Side-chain swaps in a nanobody against VP5

The target was VP5: MNVFVYSMRDIKSDFMAPTYSSNDAVAMRNFESAIEQSHDVLFTHRSDFQLFRIGSFDTDTGVLTPEKLPVLIKDGKDVVG

The starting nanobody, numbered sequentially along its chain, was: DVQLVESGGGLVQPGGSLRLSCAASGFTHSPGYMGWFRQAPGKEREFIGAINPDVGLTYYAISERGRFTISRDNSKNTLYLQMNSLRPEDTAVYYCAAAFFLFGLVPYAGSWAYWGQGTLVTVSS

Modelled complex:
Amino acid sequence: MNVFVYSMRDIKSDFMAPTYSSNDAVAMRNFESAIEQSHDVLFTHRSDFQLFRIGSFDTDTGVLTPEKLPVLIKDGKDVVG
Amino acid sequence: DVQLVESGGGLVQPGGSLRLSCAASGFTHSPGYMGWFRQAPGKEREFIGAINPDVGLTYYAISERGRFTISRDNSKNTLYLQMNSLRPEDTAVYYCAAAFFLFGLVPYAGSWAYWGQGTLVTVSS
Repeated sequence: MNVFVYSMRDIKSDFMAPTYSSNDAVAMRNFESAIEQSHDVLFTHRSDFQLFRIGSFDTDTGVLTPEKLPVLIKDGKDVVG
Repeated sequence: DVQLVESGGGLVQPGGSLRLSCAASGFTHSPGYMGWFRQAPGKEREFIGAINPDVGLTYYAISERGRFTISRDNSKNTLYLQMNSLRPEDTAVYYCAAAFFLFGLVPYAGSWAYWGQGTLVTVSS
């Protein structure tokens, strides 16, 4: 099975540990919900955080295929709510 | 509001089995991750395993491989931990955890946003 690999970037720091989602829409929804329900810096400083797709991973073969460059999926500044 | 409520803890003899449940409520949609941790007296919280139900991936601590199984009932939003071949060193408070998006690696407790109150498991003759 092929899954996509995402990382949240703190523009004041680094890319964070990667996570998996089946597609960009699911990853975006989860990123938005994490911001909206945060009681911490992710909510108050959301403009510092960005969601990127960084590659794909085949769970049958173990092959990781990076994106040529990280693909911006959602900017935290654009998360309403 | 998000709530996680563990149940199924209790006293069990060495070599026995126990199934823990975690009822999740208050989520507007399925969280990206659900998992189990435990904490023995005087120790830090220890990762047991987790599931990412969107992609069907499960994650287990190496020390628990083969004895513990995580499963989820999507229709009831309930997470399970089946524990077999229990040993006295498995005595701990067991915690359910969840997150929409992890802020760090899966096995690190600090990566998880939501926690239950815990359920005590005692393995003793």

All structures and outcomes described here came from a structural model and are plausible predictions, unverified by measurement.

Per the model, His29Ser in the binder's CDR1 loop probably impaired recognition of the target. Histidine had rested against target Arg29 and Asn30 and hydrogen-bonded to Ser33. The serine design could not be placed reliably, but so short a side chain may not have spanned these helix residues. The starting design remained the running best.

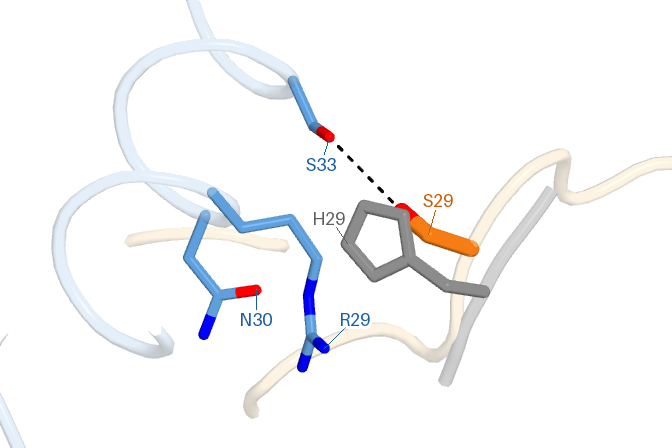
His29Ser beside target Arg29, Asn30 and Ser33, with the old side chain gray, the new one orange and target residues blue. Each close-up shows one of several predicted models, with close polar atoms joined by dashes; a bond that most other predictions lack is treated as absent in the text.

The Asp54Val form of the binder was predicted to grip the target far less tightly and was dropped. This CDR2 aspartate had hydrogen-bonded to both the backbone and side chain of target Ser22 while touching Val26. No dependable structure emerged, but a valine side chain cannot make those bonds, which probably explained the loss.

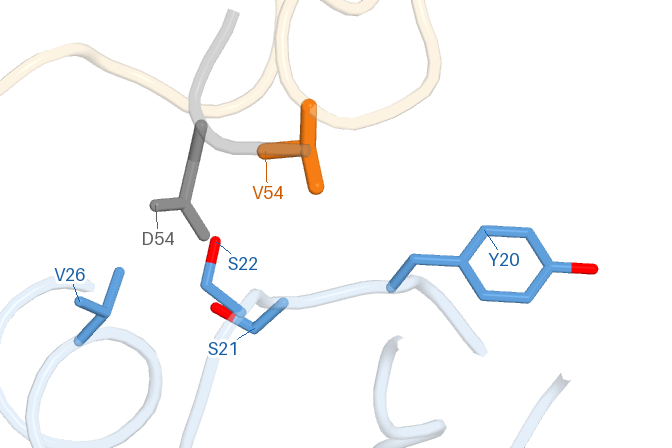
Asp54Val with target Tyr20, Ser21, Ser22 and Val26.

Carrying Tyr33Asn in CDR1, the binder was expected to attach less firmly, so tyrosine stayed. It had lain against target Thr19 and hydrogen-bonded to the backbone of Tyr20. Asparagine's position was uncertain; although it can form hydrogen bonds, it may have lacked the necessary reach and surface.

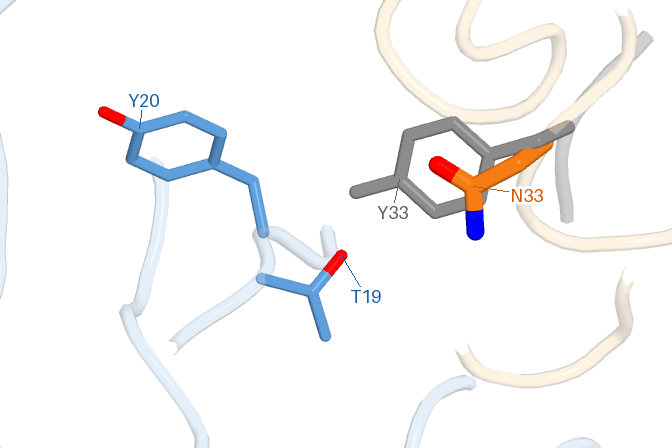
Tyr33Asn near target Thr19 and Tyr20.

The His29Leu variant was predicted to bind far less tightly than the running best and was discarded. The model settled on no trustworthy arrangement. Leucine offers bulk without hydrogen bonding, probably a poor match for the polar patch of target Arg29, Asn30 and Ser33.

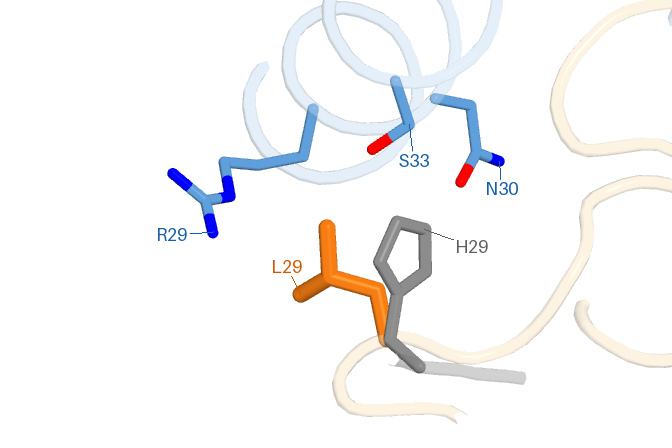
His29Leu with target Arg29, Asn30 and Ser33.

When Leu102Thr was introduced into CDR3 of the running best, computed binding declined, and the swap was rejected. Leucine had only grazed target Thr19, and threonine could not be located with confidence, so the contacts did not explain the decline.

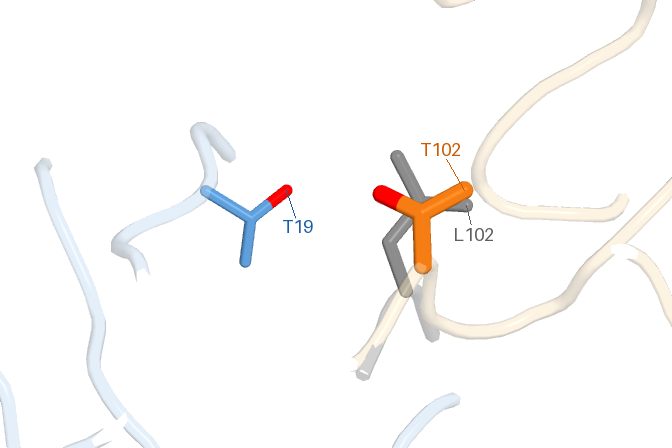
Leu102Thr beside target Thr19.

Under Phe103Leu in CDR3, the binder's predicted affinity rose, making this design the running best. Phenylalanine had touched target Met8 and Leu42, whereas leucine in this model kept only Leu42. The contacts alone did not account for the gain, though a smaller hydrophobic side chain may have fitted this nonpolar patch more comfortably.

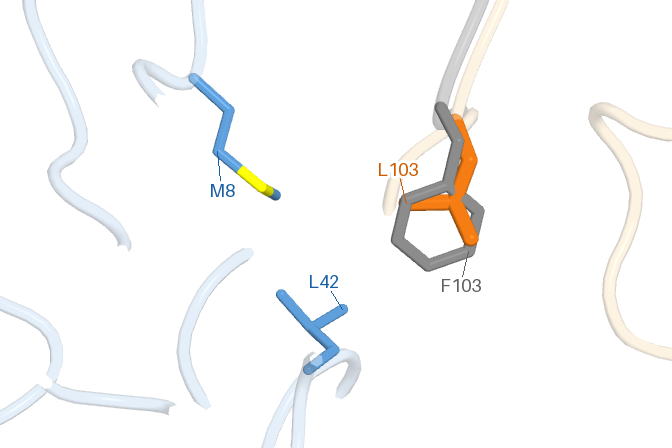
Phe103Leu with target Met8 and Leu42.

According to the model, Gly104Thr in CDR3 probably weakened recognition, so it was left out. Both residues merely brushed target Ala17. Glycine allows backbone angles that threonine resists, so the cost may have lain in the loop's shape.

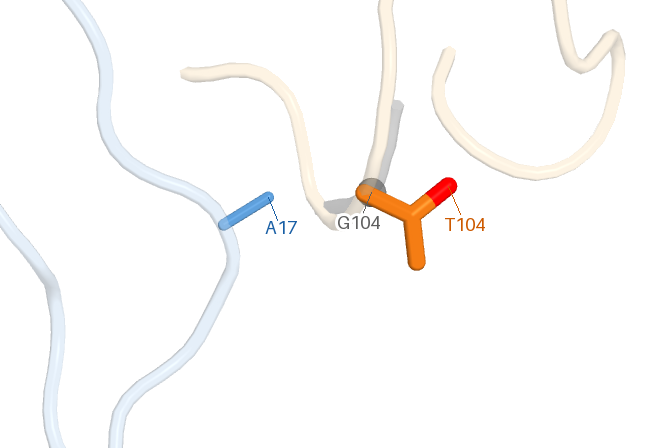
Gly104Thr near target Ala17.

The Phe100Gln form gripped the target far less tightly in the prediction and was set aside. This CDR3 ring had covered Asn30, Ser33, Ala34 and Gln37, along one face of a target helix. Glutamine yielded no reliable complex. Even a largely polar helix face can favor a broad, rigid ring, which flexible glutamine presumably could not imitate.

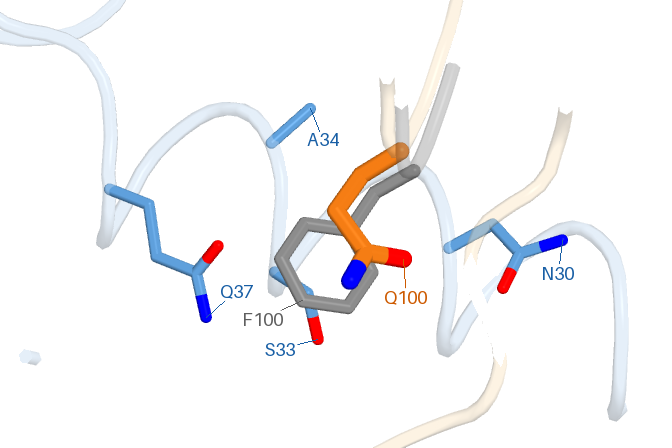
Phe100Gln with target Asn30, Ser33, Ala34 and Gln37.

With Gly32Phe in CDR1, the binder was expected to attach far less firmly, and glycine was retained. It had made only glancing contact with target Asn30. The new ring's placement was unresolved, but there may have been no room for it so close to the target.

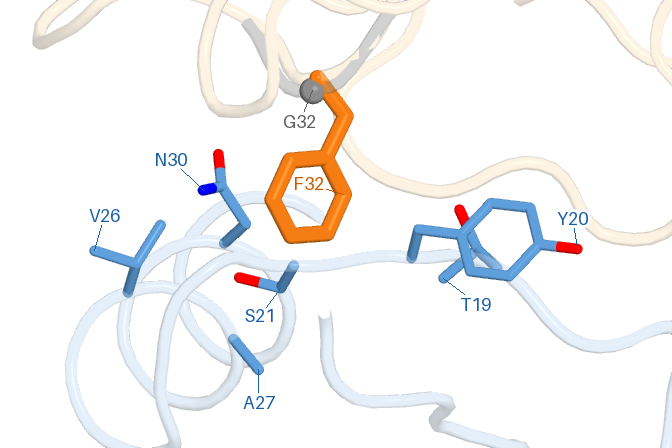
Gly32Phe with target Thr19, Tyr20, Ser21, Val26, Ala27 and Asn30.

The Leu57Phe variant was predicted to bind more tightly than the running best and replaced it, carrying Phe103Leu along. In the preceding model, this CDR2 leucine had leaned only on target Tyr20. Phenylalanine kept that contact and also reached target Val3 and Thr59, suggesting that its larger surface covered this patch more fully.

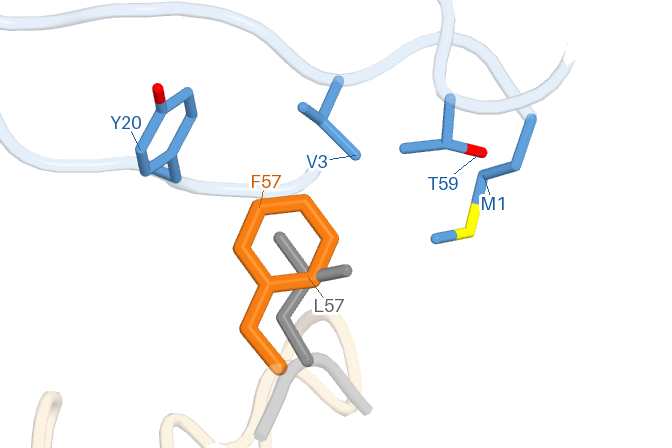
Leu57Phe among target Met1, Val3, Tyr20 and Thr59.

When Phe100Arg entered the running best, modelled binding fell sharply, and the swap was undone. No credible arrangement replaced the ring's contacts with target Asn30, Ser33, Ala34 and Gln37. Arginine is large, but its flexibility and the cost of burying its charge probably counted against it.

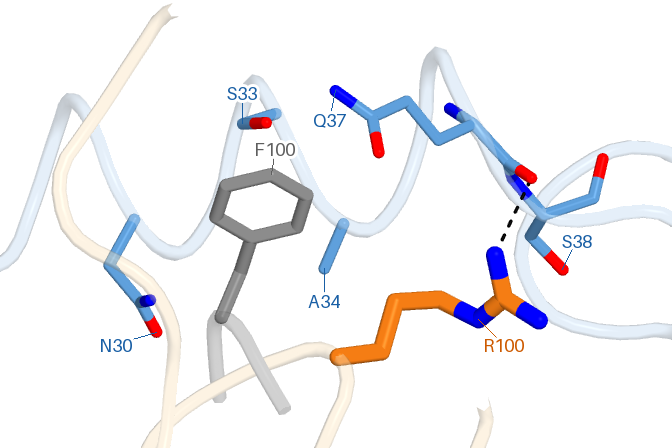
Phe100Arg with target Asn30, Ser33, Ala34, Gln37 and Ser38.

Under Tyr114Phe in CDR3, predicted affinity hardly moved, and the running best kept tyrosine. Its hydroxyl had hydrogen-bonded to the backbone of target Gln37, a residue that phenylalanine only skimmed. That bond apparently added little, as can happen when water is an equally good partner.

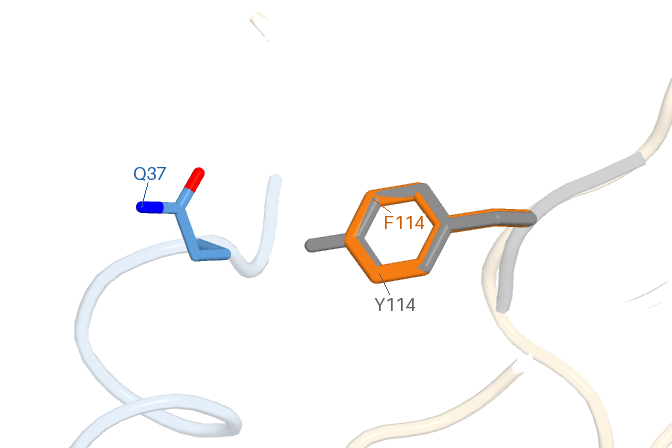
Tyr114Phe beside target Gln37.

Per the model, Gly104Tyr probably impaired recognition, and it was not kept. Despite its size, tyrosine made only the same faint contact with target Ala17 as glycine had. It may have restricted the loop while offering nothing in return.

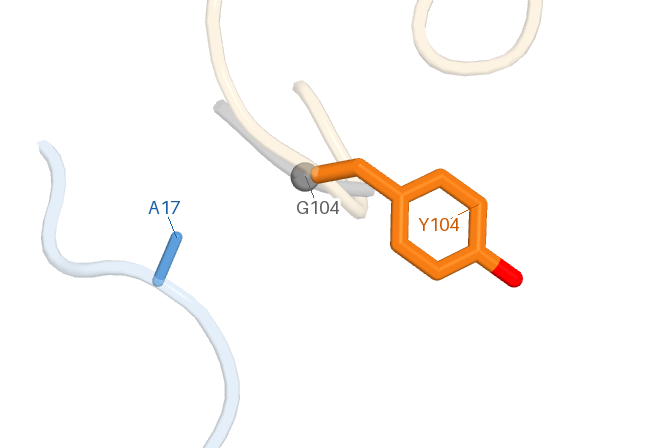
Gly104Tyr near target Ala17.

The His29Tyr form was computed to hold the target less tightly and was dropped. In the running best, histidine had hydrogen-bonded to target Arg29 and Ser33 and nestled against Arg29 and Asn30. Tyrosine retained only the packing against target Arg29, suggesting that a ring needed suitably placed polar atoms to work here.

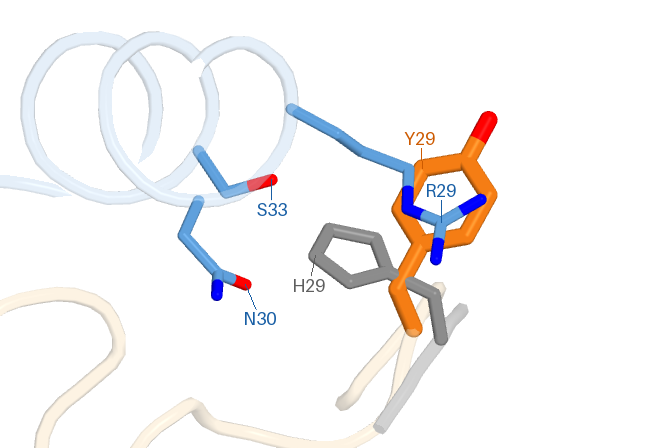
His29Tyr with target Arg29, Asn30 and Ser33.

Carrying Phe100Ser, the binder was predicted to attach less firmly, so the running best stood. Serine still touched target Ser33 and Ala34 but no longer reached Asn30 or Gln37. Binder His29 also lost its hydrogen bond to target Arg29 and its contact with Asn30. A new hydrogen bond from the backbone of binder Gly26 to target Gln37 apparently did not make up for the missing ring.

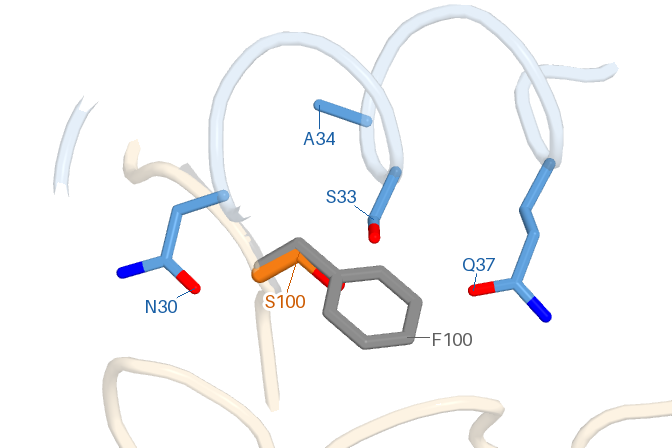
Phe100Ser with target Asn30, Ser33, Ala34 and Gln37.

The Gly104Leu variant was expected to bind less tightly than the running best and was rejected. Contact with target Ala17 stayed marginal, while neighboring binder Leu103 lost a contact with target Met8 that it had made in the running best. Together with the threonine and tyrosine results, this suggested that a side chain here disturbed the loop.

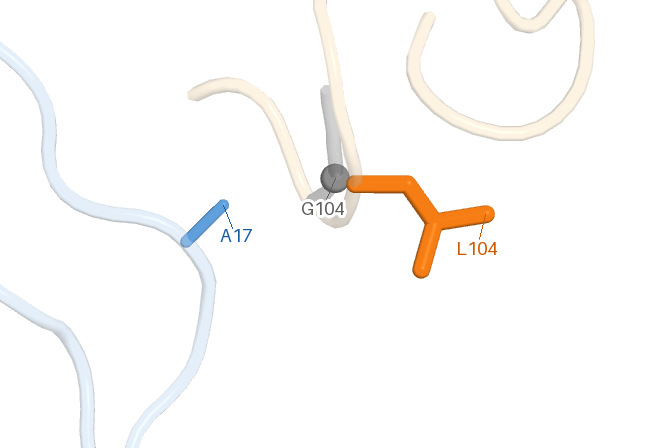
Gly104Leu beside target Ala17.

When Asp54Glu was introduced, predicted binding declined steeply, so aspartate stayed. Glutamate preserved the hydrogen bonds to target Ser22 and the packing against Ser22 and Val26, and even added Ser21. Elsewhere, however, binder His29 lost its hydrogen bond to target Arg29, and binder Phe101 lost contact with target Phe31. The longer side chain may have kept its local bonds at the price of shifting the rest of the binder.

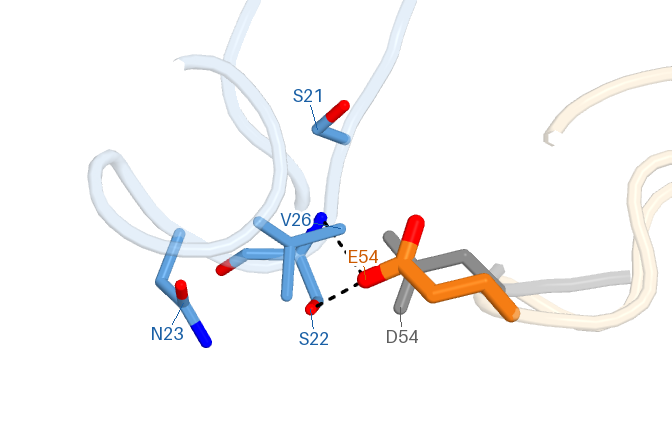
Asp54Glu with target Ser21, Ser22, Asn23 and Val26.

Under Phe100Tyr, computed affinity moved upward, and this design became the running best. Tyrosine preserved the ring's contacts with target Asn30, Ser33, Ala34 and Gln37 and added a hydrogen bond to Gln37. Binder His29 lost its bond to target Arg29, but gaining a polar contact while keeping the ring apparently outweighed that.

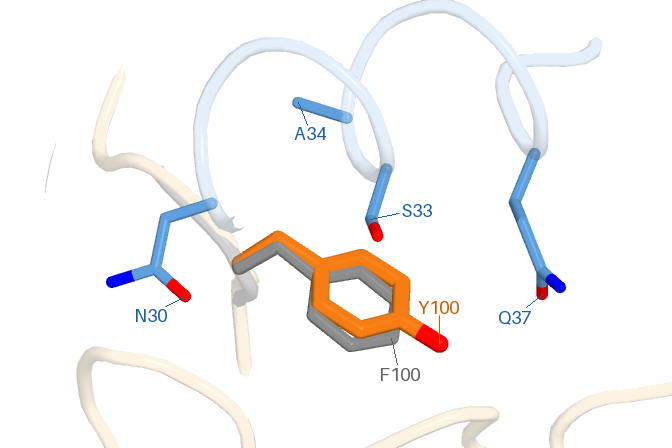
Phe100Tyr with target Asn30, Ser33, Ala34 and Gln37.

The best design overall combined Leu57Phe, Phe100Tyr and Phe103Leu. It was predicted to bind far better than the starting nanobody, with moderate confidence in the modelled interface. Its sequence was: DVQLVESGGGLVQPGGSLRLSCAASGFTHSPGYMGWFRQAPGKEREFIGAINPDVGFTYYAISERGRFTISRDNSKNTLYLQMNSLRPEDTAVYYCAAAYFLLGLVPYAGSWAYWGQGTLVTVSS

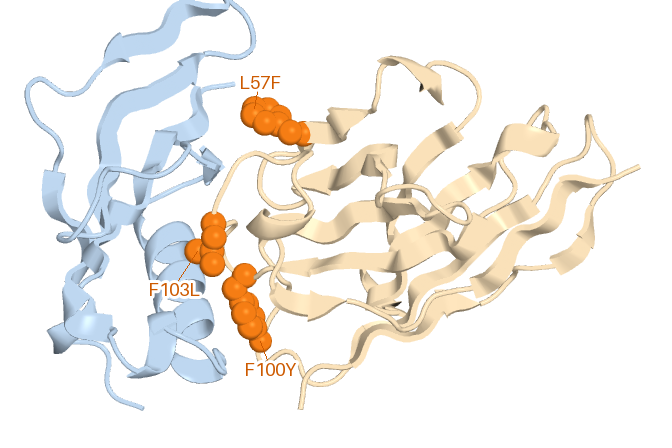
The whole final complex, with the target pale blue, the binder pale orange and the side chains that differ from the start as orange spheres.

Along the target helix, the predictions favored an aromatic ring at binder position 100, preferably tyrosine, which could also bond to target Gln37. They favored histidine at binder position 29, facing target Arg29, Asn30 and Ser33. At target Ser22 they favored the short reach of binder Asp54, and beside target Thr19, binder Tyr33. The preferred size of a hydrophobic side chain depended on the patch: phenylalanine at binder position 57 against target Val3, Tyr20 and Thr59, but leucine at position 103 against target Met8 and Leu42. Binder Asn52, Val55, Phe101 and Leu105 also formed part of the interface but were never varied, while the hydroxyl of binder Tyr114 appeared dispensable.

Within the binder, the predictions argued against removing the ring at position 100 or 33, lengthening Asp54 or making it nonpolar, and exchanging His29 for serine, leucine or tyrosine. They also favored leaving Gly32, Leu102 and Gly104 alone: these residues scarcely met the target, yet every swap tried there weakened predicted binding.